User: A tryptophan in a loop marks the binding site on this ribosomal-protein-alanine acetyltransferase from Desulfovibrionaceae.
The target: MQPDATSPASGAQTAGRAAPDEPLQQTGGPQSAAPEHLGASDAEALAALEGACFPDAWDASAFAAALARPHVRAYGIRDGDTLAAYGVFHFLGDEFEVINIAVAPARRGQRLGSRLFVHVLQQADKAGMLQGHLEVRAGNEPAKRLYLRHGFAVVGVRKRYYPDTGEDALVMRRTAGQGASANNNPISGTR
The starting binder, an 86-residue minibinder: MELEEIAEVLEEMAKEFDGEIGEELEKAAEKVKEKETKEALEDLQEVLEKYRKEVEKNLKDGKERKMLISIIRKLDKKIERKIEEQ
How do they meet?

Model: Mainly through the binder's fourth helix, which runs from the target's Trp58 across strands bearing His90, Glu95, Glu97 and Ile99. All structures and outcomes here are computed, and no affinity is measured. Each step mutates the working design, the best binder so far.

User: The first step puts alanine in place of Leu59, leucine in place of Arg65 and glutamate in place of Lys66. Loop residue Leu59 has no lasting contact, while Arg65 and Lys66, in the fourth helix, hydrogen-bond to the target's backbone at Tyr161 and Ile99. What does this do to affinity?

Model: It sharply reduces predicted affinity, and the starting design stays. No reliable complex emerges. Losing hydrogen-bond donors may matter, but no single mutation can be blamed.

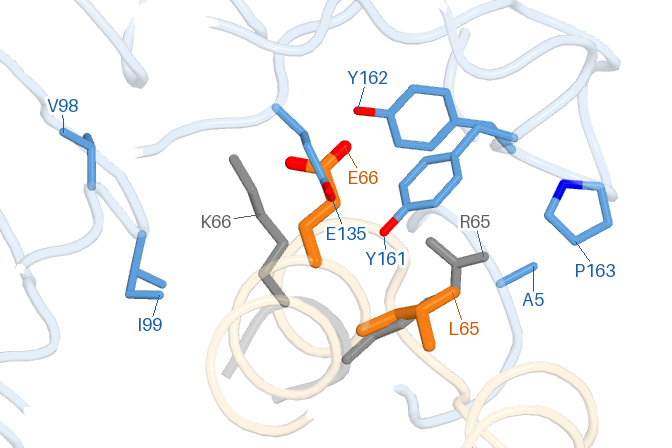
Glutamate in place of Lys66 and leucine in place of Arg65, overlaid on the earlier pose near target Ile99 and Tyr161, with old side chains gray, new ones orange and target residues blue. These views use one predicted model apiece and draw its polar contacts as dashes; the description keeps to bonds found in a majority of the models.

User: Take alanine in place of Lys66, asparagine in place of Ser70 and serine in place of Ile71. Lys66 holds the target's Ile99, Ser70 hydrogen-bonds to its His90 and Glu97, and Ile71 rests against its His71 and His90. What is the net effect?

Model: A large predicted loss, so these are dropped. The binder has no dependable placement, perhaps because so much of the helix's contact face changes at once.

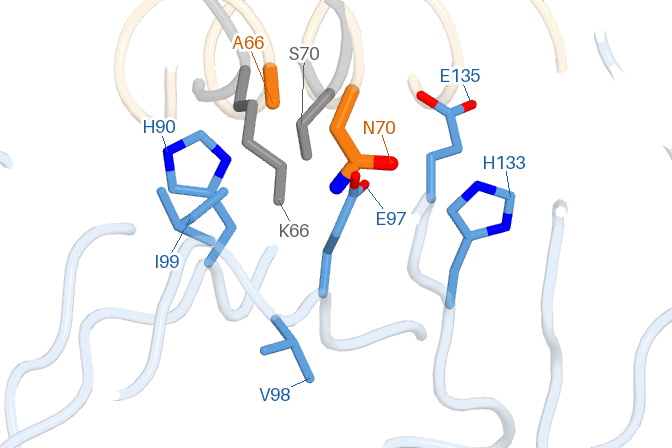
Asparagine in place of Ser70 and alanine in place of Lys66, overlaid on the earlier pose near target His90, Glu97 and Ile99.

User: Which way does binding move with leucine in place of Glu5, a first-helix residue grazing the target's Leu92 and Gly93?

Model: Downward in the prediction, so Glu5 stays. Leucine does settle against Leu92, but the binder shifts, and its Glu56 and Asp61 lose salt bridges to the target's Arg158 and Arg137. The hydrophobic gain apparently fails to cover that cost.

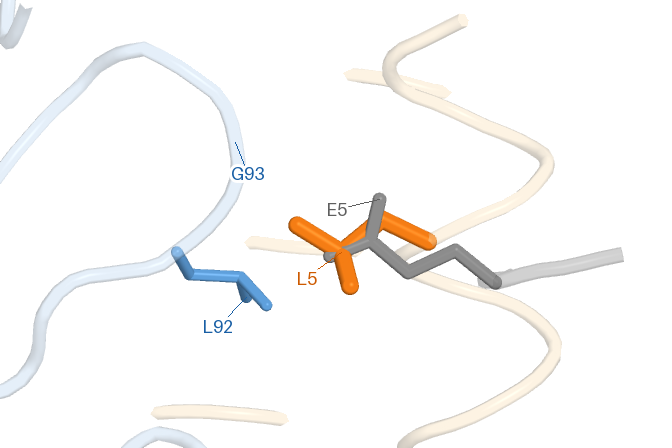
Leucine in place of Glu5, beside target Leu92 and Gly93.

User: Consider aspartate in place of Glu5, arginine in place of Lys60 and lysine in place of Arg73. Glu5 skims the target, and loop residue Lys60 has no regular partner. Arg73, in the fourth helix, forms salt bridges with the target's Glu95 and Glu97 and hydrogen-bonds to its His133. Is the binder stickier?

Model: No, it is predicted to be far less sticky, and the set is discarded. No trustworthy pose appears, although every charge is preserved. Lysine may not span the partners of arginine's broad tip, but the other mutations could contribute.

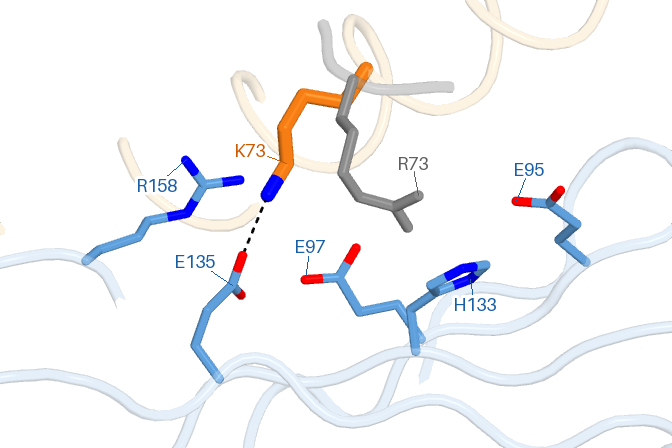
Lysine in place of Arg73, near target Glu95, Glu97 and His133.

User: Glutamate in place of Arg65 alone, the residue bonded to the target's Tyr161 backbone: good idea or bad?

Model: Bad, by a wide predicted margin, so Arg65 stays. The complex becomes uncertain. Glutamate cannot donate that hydrogen bond, and its negative charge may suit this largely acidic site poorly.

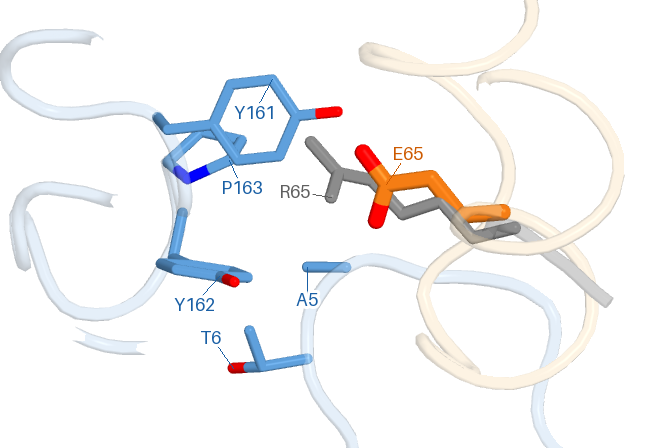
Glutamate in place of Arg65, overlaid on the earlier pose near target Tyr161 and Tyr162.

User: Predict the outcome of proline in place of Glu64, which brushes the target's Trp58 from early in the fourth helix.

Model: Complex formation is predicted to be strongly disfavored, and proline is rejected. No convincing arrangement is found. With so little contact to lose, the likelier cause is proline's rigid ring distorting the start of the binding helix.

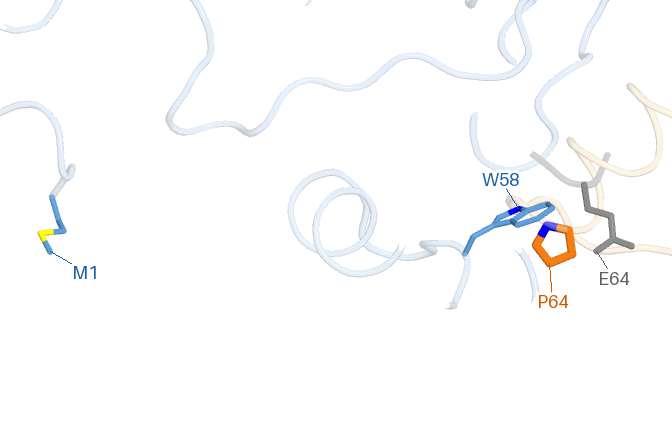
Proline in place of Glu64, near target Trp58.

User: What does isoleucine in place of Val9 do to affinity? That first-helix valine has no consistent target contact.

Model: It raises predicted affinity and enters the working design. Ile9 reaches the target's His71, probably thanks to its extra carbon, and the binder's Lys74 gains a salt bridge to the target's Glu95.

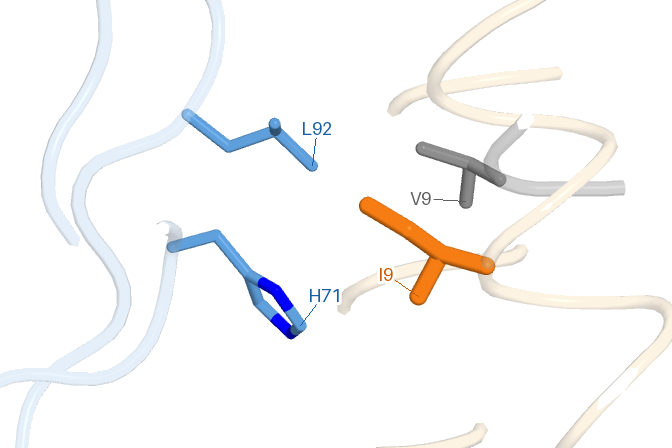
Isoleucine in place of Val9, near target His71 and Leu92.

User: What is the net effect of arginine in place of Met1 with leucine in place of Lys77? In the working design, Met1 lightly meets the target's Leu92 and Gly93, and fourth-helix Lys77 its Glu95 and Gln131.

Model: A large loss in predicted binding, so neither is kept. The binder's position cannot be established. Removing a positive charge near Glu95 may hurt, but such faint contacts explain little.

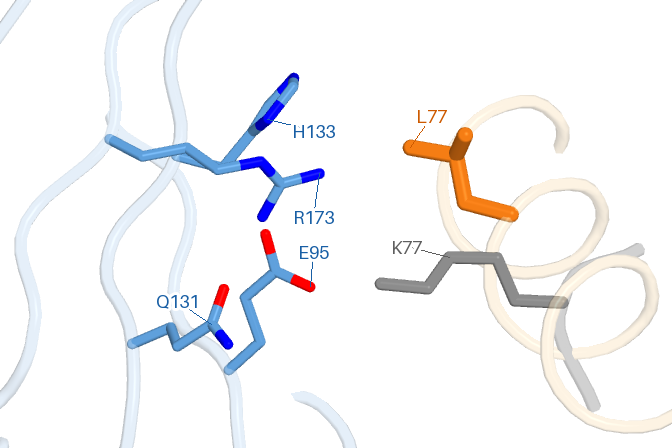
Leucine in place of Lys77, near target Glu95 and Gln131.

User: Which way does binding go with leucine in place of Lys63? This lysine opens the fourth helix, pairing with the target's Glu50 and lying against its Trp58, Phe63, Ile99 and Asn100.

Model: Downward, as modelled, so Lys63 remains. Leucine keeps the aromatic neighbors and Asn100 but loses Glu50 and Ile99. The pose shifts, with the binder's Met67 gaining the target's Val88 and Ile71 leaving the target's His90. This spot seems to want both a greasy stem and a charged tip.

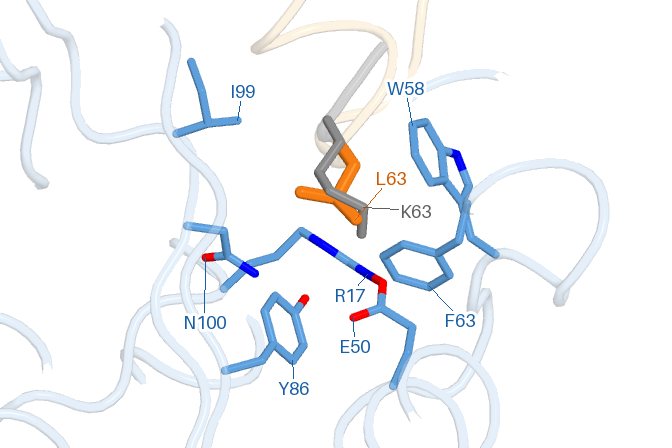
Leucine in place of Lys63, among target Glu50, Trp58, Phe63 and Asn100.

User: Is the binder stickier with glutamine in place of Glu16, a first-helix residue currently without a stable partner?

Model: No, it is predicted to be less sticky, and Glu16 stays. Glutamine finds no partner either, while the binder's Lys74 loses its bridge to the target's Glu95. Any effect looks indirect.

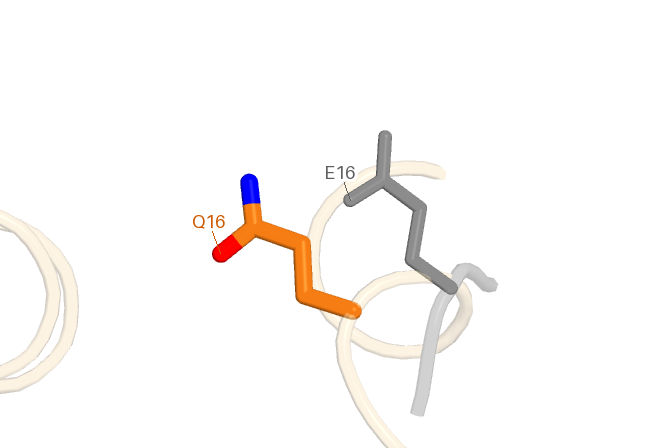
Glutamine in place of Glu16, with no target residue close enough to draw.

User: Glutamine in place of Arg73, which bridges the target's Glu95 and Glu97 and leans on its His133: good idea or bad?

Model: Bad; predicted binding drops steeply, and Arg73 is retained. No credible docking remains. A shorter, neutral side chain cannot make those salt bridges, which seem to outweigh any repulsion from the target's nearby Arg173.

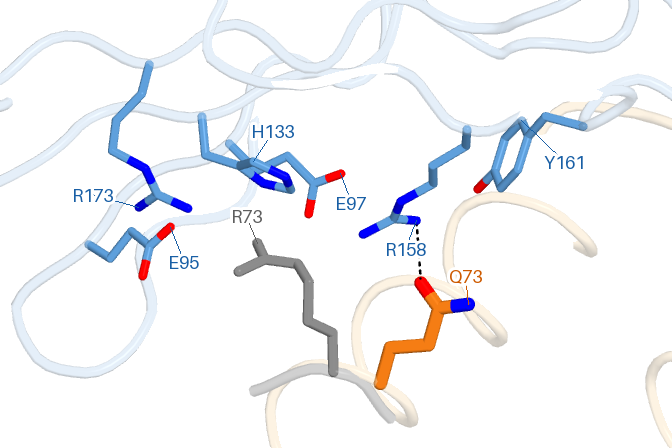
Glutamine in place of Arg73, near target Glu95, Glu97, His133 and Arg173.

User: Predict the outcome of aspartate in place of Glu12 with methionine in place of Lys74. Glu12, in the first helix, has no persistent contact. Lys74, in the fourth, touches the target's Leu92 and pairs with its Glu95 and Glu97.

Model: Complex formation is predicted to be favored, and both are carried forward. Met74 nestles against the target's His90, Leu92, Glu95 and Phe96, while Asp12 has no partner here. The binder's Lys63 trades the target's Ile99 and Asn100 for a hydrogen bond to Tyr86, and Arg65 loses its backbone bond. Nonpolar packing may be worth more than salt bridges at 74, though methionine is not tested alone.

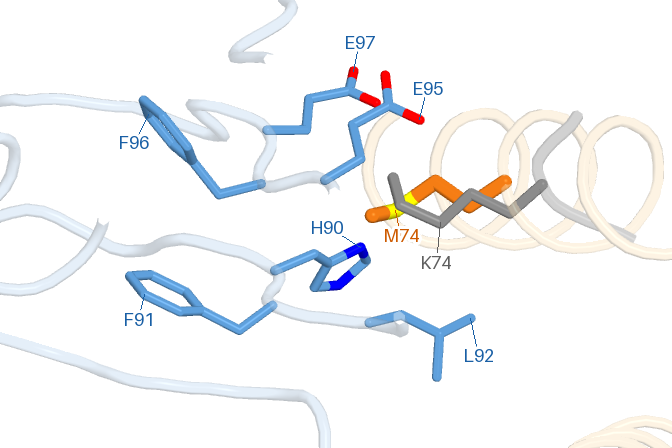
Methionine in place of Lys74, against target His90, Leu92, Glu95 and Phe96.

User: What happens to affinity with glutamate in place of Lys35, histidine in place of Glu56 and glutamine in place of Lys78? Lys35, in a loop, and Glu56, in the third helix, now lack firm contacts. Fourth-helix Lys78 lies on the target's Leu92.

Model: Predicted affinity rises, and all three join the working design. Gln78 only skims the target's Leu92, Gly93 and Asp94, the other two make no lasting contact, and the binder's Lys63 leaves the target's Phe63. The contacts do not explain this gain.

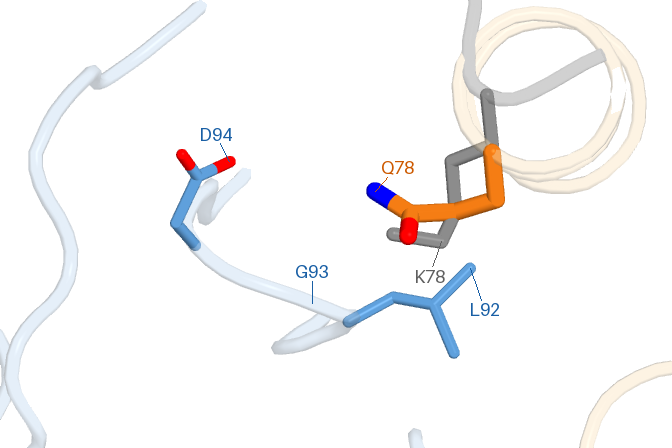
Glutamine in place of Lys78, near target Leu92, Gly93 and Asp94.

User: What is the net effect of lysine in place of Glu64 with leucine in place of Ile71? The former grazes the target's Trp58, and the latter sits against its His71.

Model: A net gain in predicted binding, so both are adopted. Each keeps its neighbor, and the binder's Asp61 gains a hydrogen bond to Trp58. A subtle reseating of the helix could be responsible, through either mutation.

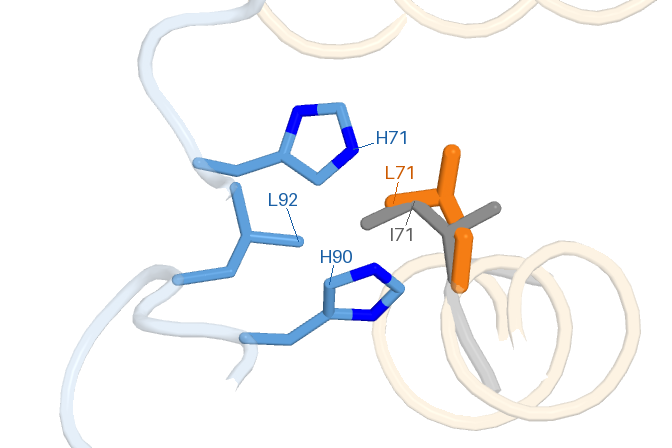
Leucine in place of Ile71, near target His71, His90 and Leu92.

User: Where does binding move with glutamate in place of Asp43, a third-helix residue off the interface?

Model: Nowhere much in the prediction, so Asp43 stays. Glutamate keeps the charge and likewise makes no contact.

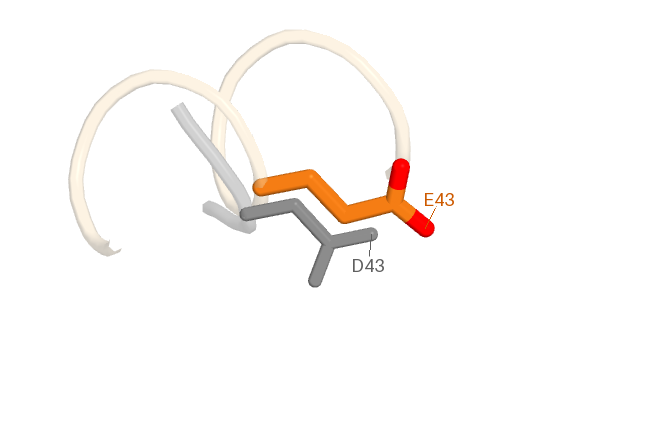
Glutamate in place of Asp43, with no target residue within drawing range.

User: Does arginine in place of Lys57, with methionine in place of Asp61, make the binder stickier? Third-helix Lys57 has no fixed partner, and loop residue Asp61 hydrogen-bonds to the target's Trp58.

Model: No, predicted binding is about the same, and the working design stands. Arg57 makes no steady contact, while Met61 exchanges Trp58 for the target's Tyr161 and Pro163. The new packing may roughly offset the lost bond.

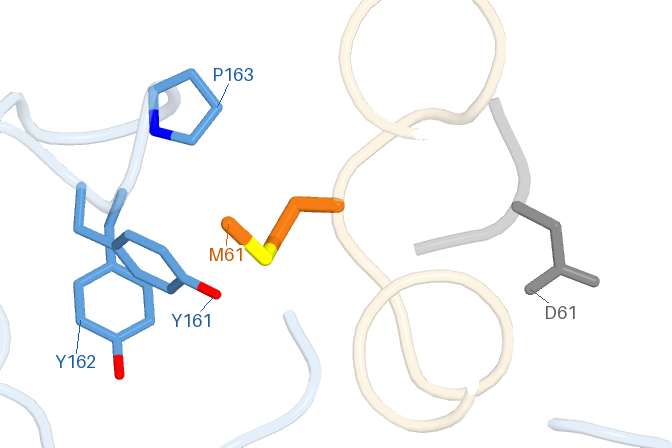
Methionine in place of Asp61, with the old binder overlaid on the new pose near target Tyr161 and Pro163.

User: Glutamine in place of Glu16 again, now that Glu16 forms a salt bridge with the target's Arg69: good idea or bad?

Model: Neither; predicted binding holds steady, and Glu16 stays. Glutamine still rests against Arg69, suggesting the bridge adds little. Given the earlier loss, this mutation's effect seems to depend on the surrounding design.

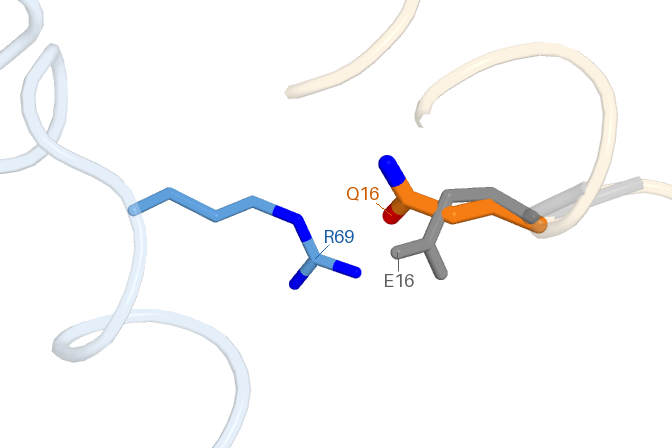
Glutamine in place of Glu16, beside target Arg69.

User: Predict the outcome of methionine in place of His56, valine in place of Leu71 and glutamine in place of Met74. His56 now touches the target's Tyr161, Leu71 its His71, and Met74 its His90, Leu92, Glu95 and Phe96.

Model: Complex formation is predicted to be disfavored, so none is kept. The pose shifts. Met56 keeps Tyr161, Val71 moves to Leu92, and Gln74 retains Leu92 and hydrogen-bonds to Glu95 but loses His90 and Phe96. Thinner nonpolar packing is a plausible cause, though the mutations are not separated.

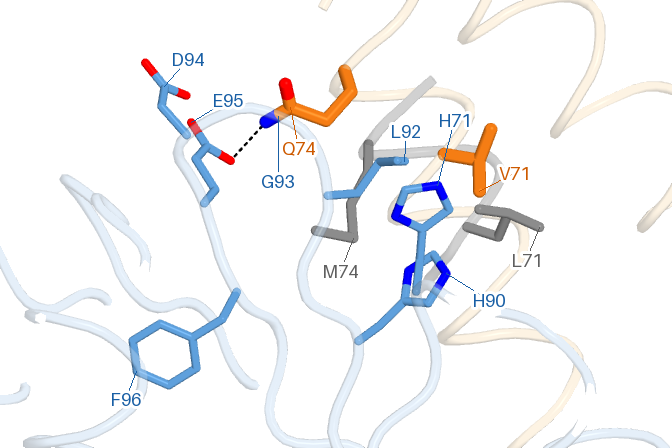
Glutamine in place of Met74 and valine in place of Leu71, near target His71, His90, Leu92 and Glu95.

User: Which design is best overall, and what does this target want?

Model: The best carries Ile9, Asp12, Glu35, His56, Lys64, Leu71, Met74 and Gln78. It is predicted to bind far better than the start, with a confidently modelled interface.
Its sequence: MELEEIAEILEDMAKEFDGEIGEELEKAAEKVKEEETKEALEDLQEVLEKYRKEVHKNLKDGKKRKMLISLIRMLDKQIERKIEEQ

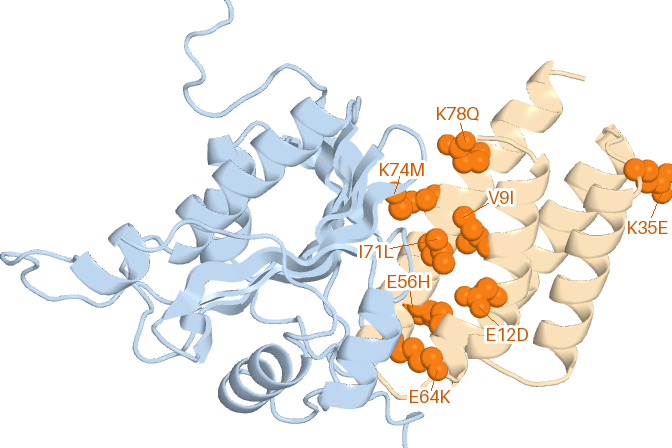
The final complex, with the target pale blue, the binder pale orange and side chains that differ from the start as orange spheres.

The predictions favor a fourth helix with a nonpolar middle and positive charges on either side. The binder's Met67, Leu71, Met74 and Leu75 cover the target's Trp58, His71, His90 and Leu92. Lysine at 63 reaches the target's Glu50, and arginine at 73 spans its Glu95 and Glu97; replacing either alone lowers predicted binding.

The binder's Lys66 and Ser70 supply hydrogen bonds, and its Lys77 and Arg81 pair with the target's Glu95 and Asp94, though none is tested alone. Away from that helix, isoleucine is favored over valine at binder position 9, even though its contact fades in the final model.

The predictions argue against proline at binder position 64, glutamate at 65, neutral replacements at 63 or 73, and added hydrophobic contacts, as with leucine at 5, that come at the cost of existing salt bridges.